# Fitting a nanobody to a PemK/MazF toxin

An arginine sits in a loop of the target, with one lysine beside it and another a few residues earlier. This positively charged loop marks the site on a type II toxin-antitoxin system PemK/MazF family toxin from Pseudomonadota. All structures and binding outcomes here are computed, not measured.

Target sequence: MKRGDLITVAMQGDFGKPRPALVIQADSFDGLPTVSVLPVTGTLTTAPLLRVTVQPDKENGLRKVSQVMIDKVITVKRDKTGEAFGRINANLMTEIERRLALFLGIVR

Starting nanobody: QLQLVESGGGLVQAGGSMRLSCAASGSIRTDGMGWHRQAPGKQRELVAAIEGGETYYDDSVKGRFTISRDNTKNTVYLQMNSLKVEDTAVYYCARGAKDINYWAYWGQGTQVTVSS

Predicted complex (target, then binder):
Amino acid sequence: MKRGDLITVAMQGDFGKPRPALVIQADSFDGLPTVSVLPVTGTLTTAPLLRVTVQPDKENGLRKVSQVMIDKVITVKRDKTGEAFGRINANLMTEIERRLALFLGIVR
Amino acid sequence: QLQLVESGGGLVQAGGSMRLSCAASGSIRTDGMGWHRQAPGKQRELVAAIEGGETYYDDSVKGRFTISRDNTKNTVYLQMNSLKVEDTAVYYCARGAKDINYWAYWGQGTQVTVSS
Repeated sequence: MKRGDLITVAMQGDFGKPRPALVIQADSFDGLPTVSVLPVTGTLTTAPLLRVTVQPDKENGLRKVSQVMIDKVITVKRDKTGEAFGRINANLMTEIERRLALFLGIVR
Repeated sequence: QLQLVESGGGLVQAGGSMRLSCAASGSIRTDGMGWHRQAPGKQRELVAAIEGGETYYDDSVKGRFTISRDNTKNTVYLQMNSLKVEDTAVYYCARGAKDINYWAYWGQGTQVTVSS
């Protein structure tokens, strides 16, 4: 499991259906019992600073146009995660990282 | 729990045709269904998909392969024509429910071998 991987996460209140999520923690923390992720939703909204649109491609393994939810960082137990089914490309990861840093107030 | 079972694979000569079937244990009417393939040493790749009245084909198979489905039999088909040696792979049927943006369910696969 590495930063930029798309995994599935089983969360309470999801009616038992695993949901896609993007791994955002640094790879040096891969030994932790938890994983910090951003949800990746198939429900599209107009929120240009808080949603990053991802088009399906061969590397990301998504089935439909999806959005990364910048404002919804979650930390889950590793035993609630599935195997990586894809990866977000480097250019889009850079954009996601920039928006996350802005949202968290880390950059000026 | 939805089950997917592929059949119809085997050995075929280059230039030949083959039809794969994927039987689902439940309704697939509102779902996205797709065929993926994995050649030895390569990543699994989407070959064709169908959802509603819309179809998708990878450029490498466009014009040669046709995906279709029979909602009354809960079965998805892949008609493969003008087969090439590079089409040799294990072919997997996969399903994503209407509200699910990834391929959640997978069959066990069926081998297709195209000989020259």

Residues are numbered sequentially along each chain, not by an antibody scheme. The arginine is target R63, and the binder's third variable loop, CDR3, gathers around it. Binder E51 forms salt bridges with target R63 and K64, and binder E45 with target K58. Each round edits the running best, initially the starting nanobody.

## Round 1

Problem: What does N to D at position 101, in CDR3, do?

Solution: Computed binding goes down sharply. N101 hydrogen-bonds to target S66 and the backbones of V40 and R63, and rests against G42. The variant has no reliable pose, perhaps because aspartate adds a charge and lacks the amide's hydrogen-bond donor.

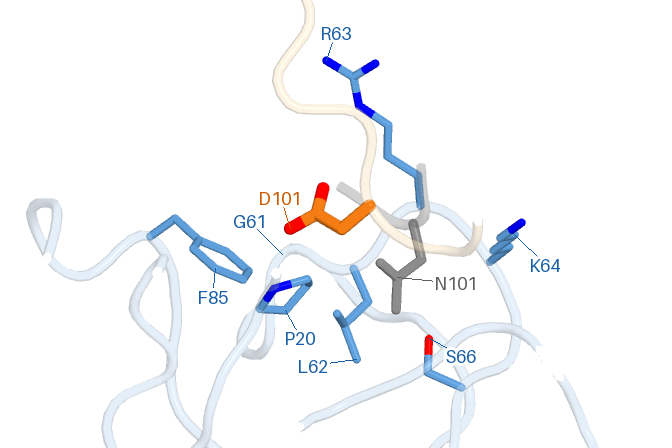
N to D at position 101, with the old side chain gray, the new one orange and target residues, including R63 and S66, blue. Dashes in these pictures mark polar contacts in a single prediction; the description keeps to bonds found in a majority of the models.

## Round 2

Problem: How does G to N at position 96, in CDR3, fare?

Solution: The edit is expected to hurt badly. The G96 backbone hydrogen-bonds to target R63, whereas the variant cannot be placed with confidence. The loop may need glycine's small size or flexibility.

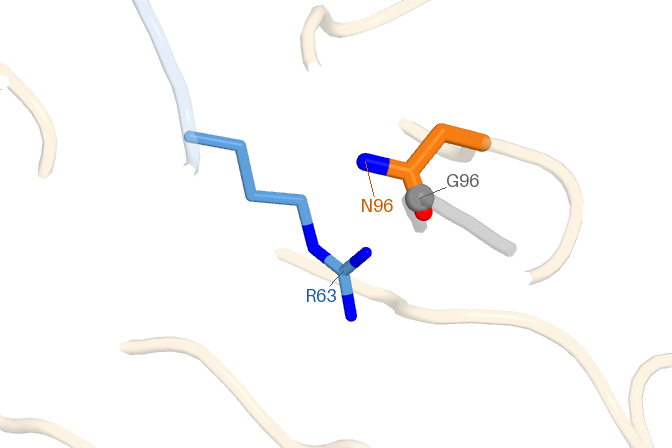
G to N at position 96, with target R63.

## Round 3

Problem: What follows from W to F at position 103, in CDR3?

Solution: Computed binding drops steeply. W103 lies against target R63, and with phenylalanine the pose becomes uncertain. Aromatic rings often pair well with arginine, but a ring alone appears insufficient here.

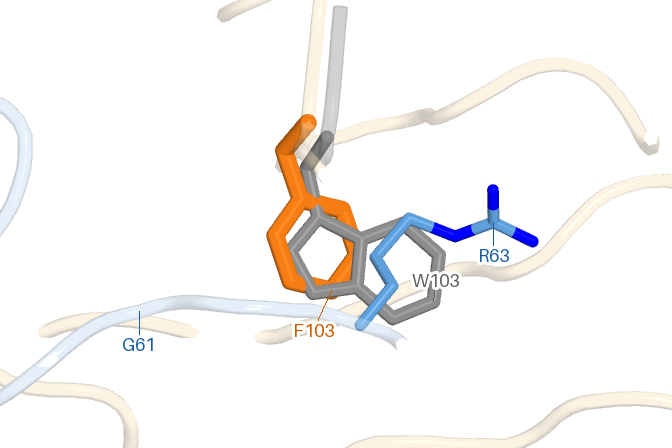
W to F at position 103, with target G61 and R63.

## Round 4

Problem: Does D to T at position 99, in CDR3, help or hurt?

Solution: It is expected to hurt. D99 forms a salt bridge with target K17, which neutral threonine cannot do. That loss may contribute, though the variant gives no dependable pose to check.

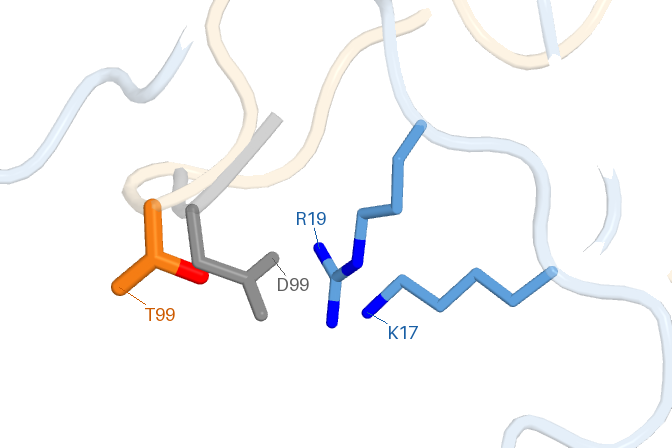
D to T at position 99, with target K17 and R19.

## Round 5

Problem: What happens with N to W at position 101?

Solution: Computed binding goes up, and W101 enters the running best. Tryptophan keeps the contact with target G42 and the hydrogen bonds to R63 and S66. It gives up the bond to V40 but also packs against R19, P20, T41 and K64, so broader coverage plausibly explains the gain.

Elsewhere, binder Q43 meets target R87 and binder L46 meets target K58, while binder E51 and K98 lose their bonds to target K64.

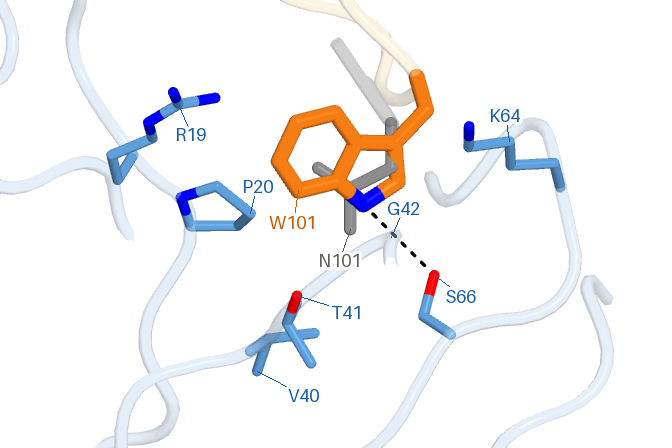
N to W at position 101, with target R19, P20, T41, G42 and K64.

## Round 6

Problem: How much does D to E at position 99 matter?

Solution: It is expected to hurt greatly. Glutamate keeps the charge and adds one carbon. In this background neither residue holds a steady contact with the target, so contacts do not explain the drop.

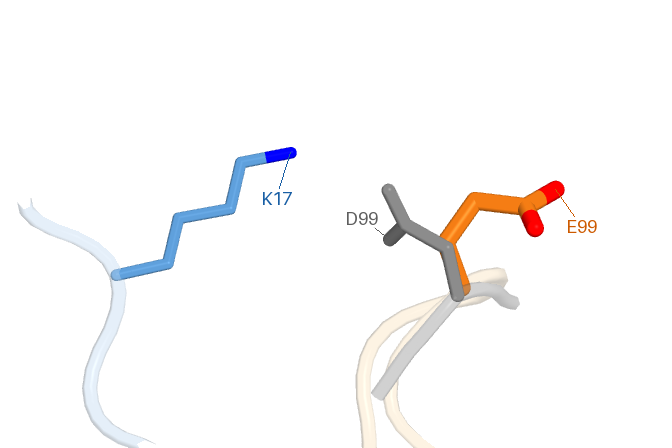
D to E at position 99, with target K17.

## Round 7

Problem: What does W to Y at position 103 do?

Solution: The edit is expected to help, and Y103 is carried forward. Both residues pack against target G61 and R63 and share a backbone hydrogen bond with G61, leaving the gain unexplained. Tyrosine and tryptophan each carry a polar group that phenylalanine lacks, which may matter, although round 3 uses a different background.

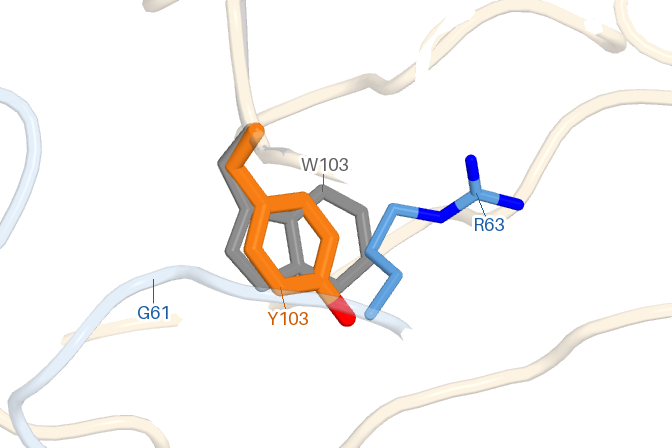
W to Y at position 103, with target G61 and R63.

## Round 8

Problem: How does Y to S at position 102, in CDR3, turn out?

Solution: Computed binding falls a long way. Y102 covers target T8, P20, L62 and F85 and hydrogen-bonds to the P18 backbone. Serine yields no trustworthy pose, probably because it is too small to cover this largely nonpolar patch.

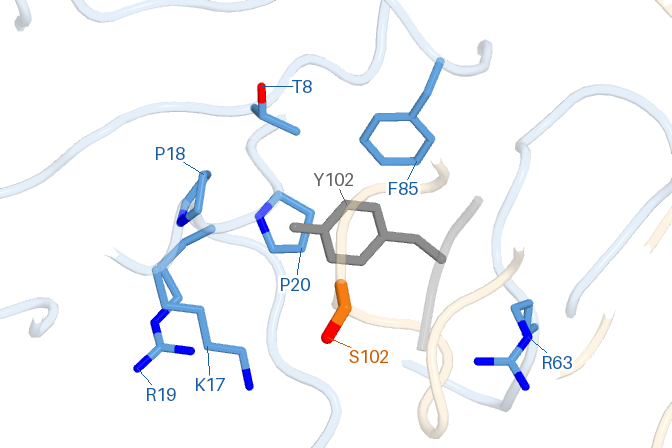
Y to S at position 102, laid onto the earlier design's pose, with target T8, P18, P20 and F85.

## Round 9

Problem: What comes of D to Y at position 31, in CDR1?

Solution: It is expected to hurt severely. D31 only grazes target R63, and the variant's placement is uncertain. So faint a contact explains little, though losing a negative charge near a positive site may count.

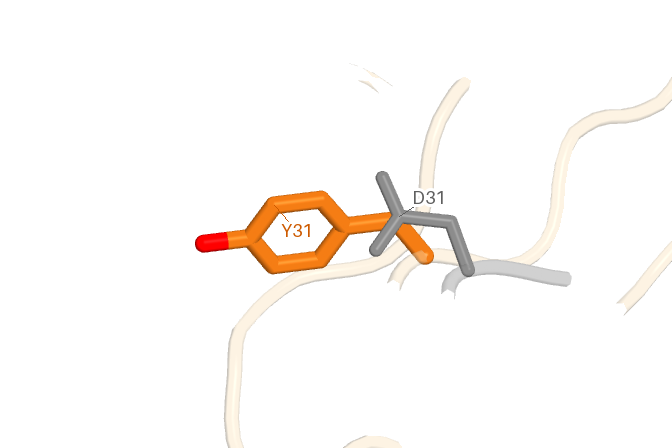
D to Y at position 31, with no target residue close enough to draw.

## Round 10

Problem: What does W to N at position 101 do now?

Solution: Computed binding goes far down. Asparagine keeps the contact with target G42 and the hydrogen bonds to R63 and S66, but loses the packing against P20, T41 and K64. Binder Y102 also leaves target L62. Since those hydrogen bonds survive, tryptophan's advantage seems to be its surface.

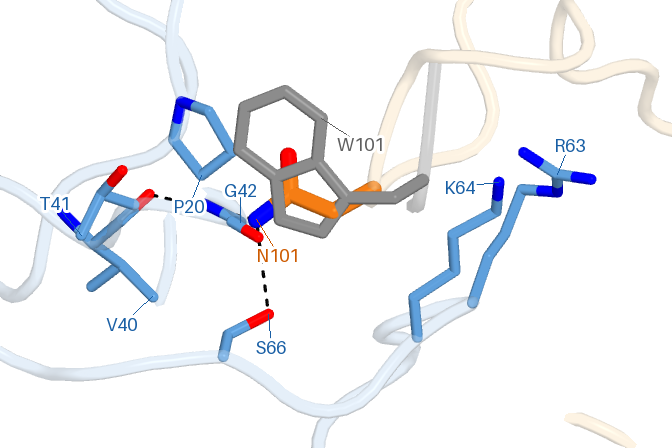
W to N at position 101, with target P20, T41, G42 and K64.

## Round 11

Problem: Does A to Y at position 97, in CDR3, help or hurt?

Solution: The edit is expected to hurt a great deal. A97 hydrogen-bonds to target R63 through its backbone, and no convincing pose emerges with tyrosine. A bulky ring may disturb the loop's shape.

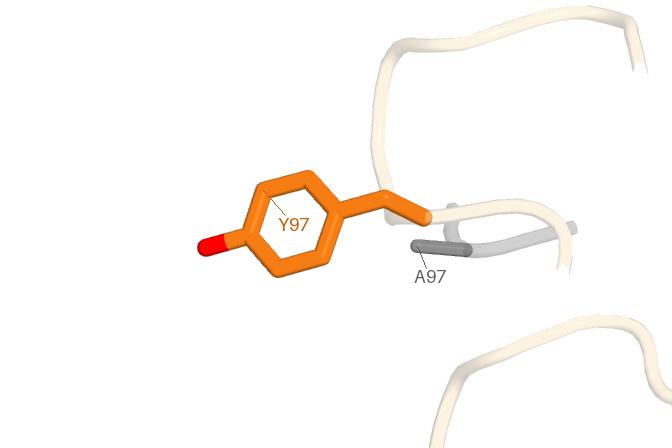
A to Y at position 97, with no target residue near enough to show.

## Round 12

Problem: What follows from Y to W at position 56, in CDR2?

Solution: Computed binding stays about level, and the running best keeps Y56. Tyrosine just brushes target K58 and tryptophan makes no lasting contact, suggesting a peripheral position.

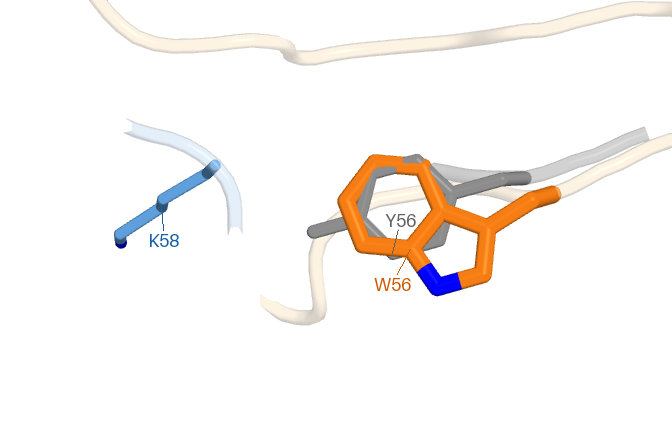
Y to W at position 56, with target K58.

## Round 13

Problem: How does I to D at position 100, in CDR3, fare?

Solution: Computed binding goes up sharply, and D100 joins the running best. Isoleucine offers only a backbone hydrogen bond to target R63. Aspartate keeps it and adds a salt bridge to target K17, a likely source of the gain.

Binder R44 also gains contacts with target E83 and F85, and the binder's D99 backbone bonds to target K64. In exchange, binder W101 loses target K64 and S66, and binder Y102 loses target T8.

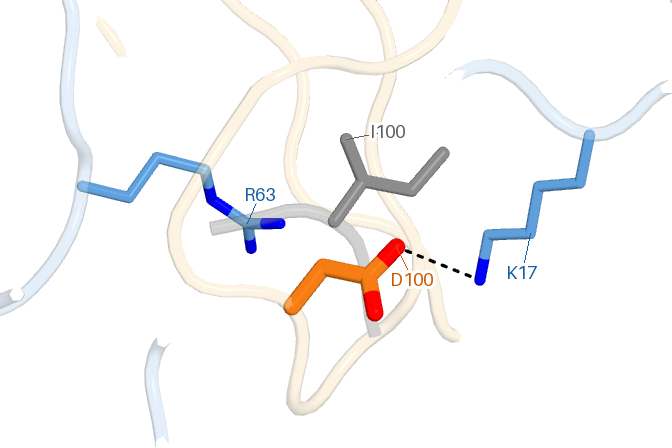
I to D at position 100, with target K17 and R63.

## Round 14

Problem: What happens with W to D at position 101?

Solution: This is expected to hurt heavily. W101 now packs against target P20, V40, T41 and G42, while the variant has no reliable pose. As in round 1, a small charged group seems ill suited to this uncharged patch.

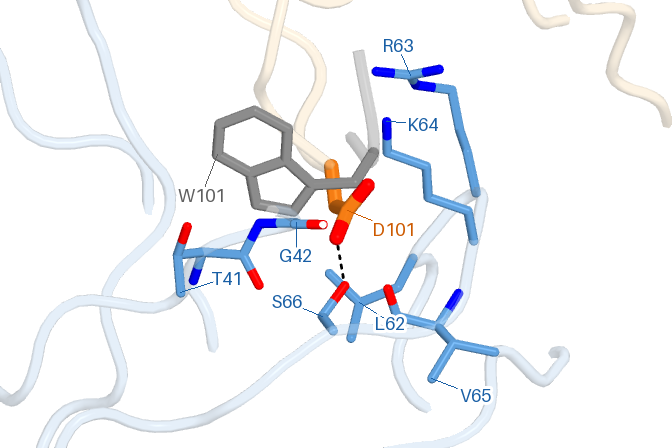
W to D at position 101, with target T41, G42, R63 and S66.

## Round 15

Problem: What does Y to H at position 105, in CDR3, do?

Solution: Computed binding drops sharply. Y105 rests on target P18, which the smaller, more polar histidine hardly reaches. Binder W101 trades target V40 for K64, and binder Y102 loses its backbone bond to target R63. The contact with proline may therefore help seat the whole loop.

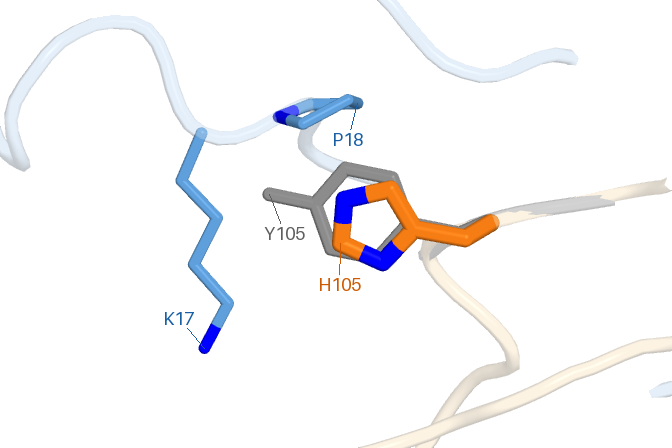
Y to H at position 105, with target K17 and P18.

## Round 16

Problem: How does G to W at position 32, in CDR1, turn out?

Solution: It is expected to hurt badly. G32 makes only glancing contact with target R63, and the variant cannot be confidently placed. There may be no room for so large a side chain.

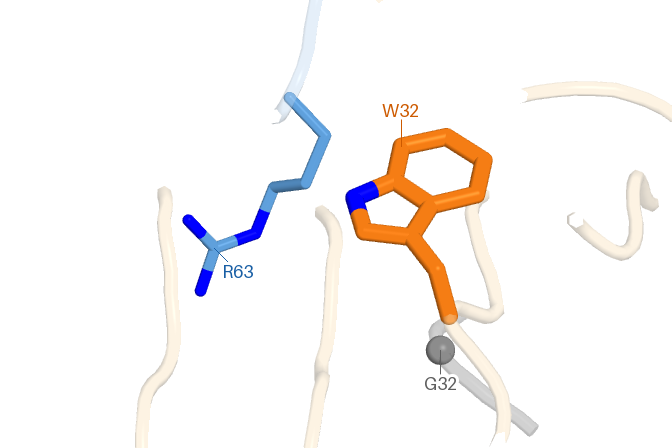
G to W at position 32, with target R63.

## What this target wants

The overall best carries three edits: I to D at position 100, N to W at position 101 and W to Y at position 103. Its computed binding is far above that of the start, and its interface is predicted with confidence.

Final nanobody: QLQLVESGGGLVQAGGSMRLSCAASGSIRTDGMGWHRQAPGKQRELVAAIEGGETYYDDSVKGRFTISRDNTKNTVYLQMNSLKVEDTAVYYCARGAKDDWYYAYWGQGTQVTVSS

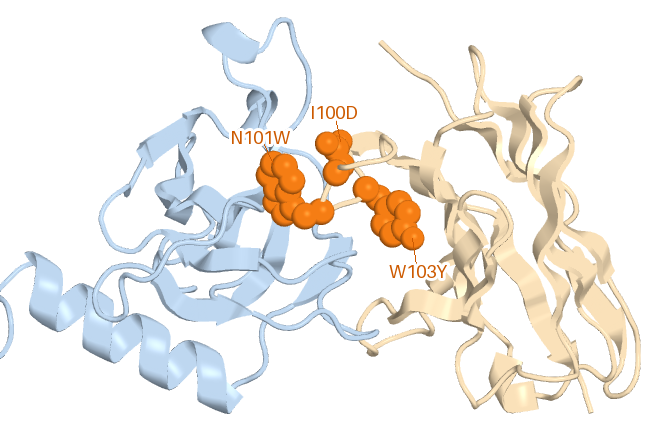
The final complex, with the target pale blue, the binder pale orange and side chains that differ from the start as orange spheres.

The predictions favor a CDR3 that holds target R63 through backbone hydrogen bonds from positions 97 and 100 to 102. They favor an acid at 100 facing target K17, and tryptophan at 101 across target P20 and V40 to G42. Tyrosines suit 102, against target P18 to P20, 103, against R63, and 105, against P18. Around this core, binder E45 and D58 pair with target K58, binder E51 with target R63, and binder R44 with target E83, although no round tests these residues.

The predictions also favor keeping binder G32, G96 and A97 small and retaining aspartate at 31 and 99. They argue against serine at 102, phenylalanine at 103, histidine at 105 and a small polar residue at 101. Even at this positive site, an acid needs the right position: aspartate is expected to help at 100 and to hurt next door at 101.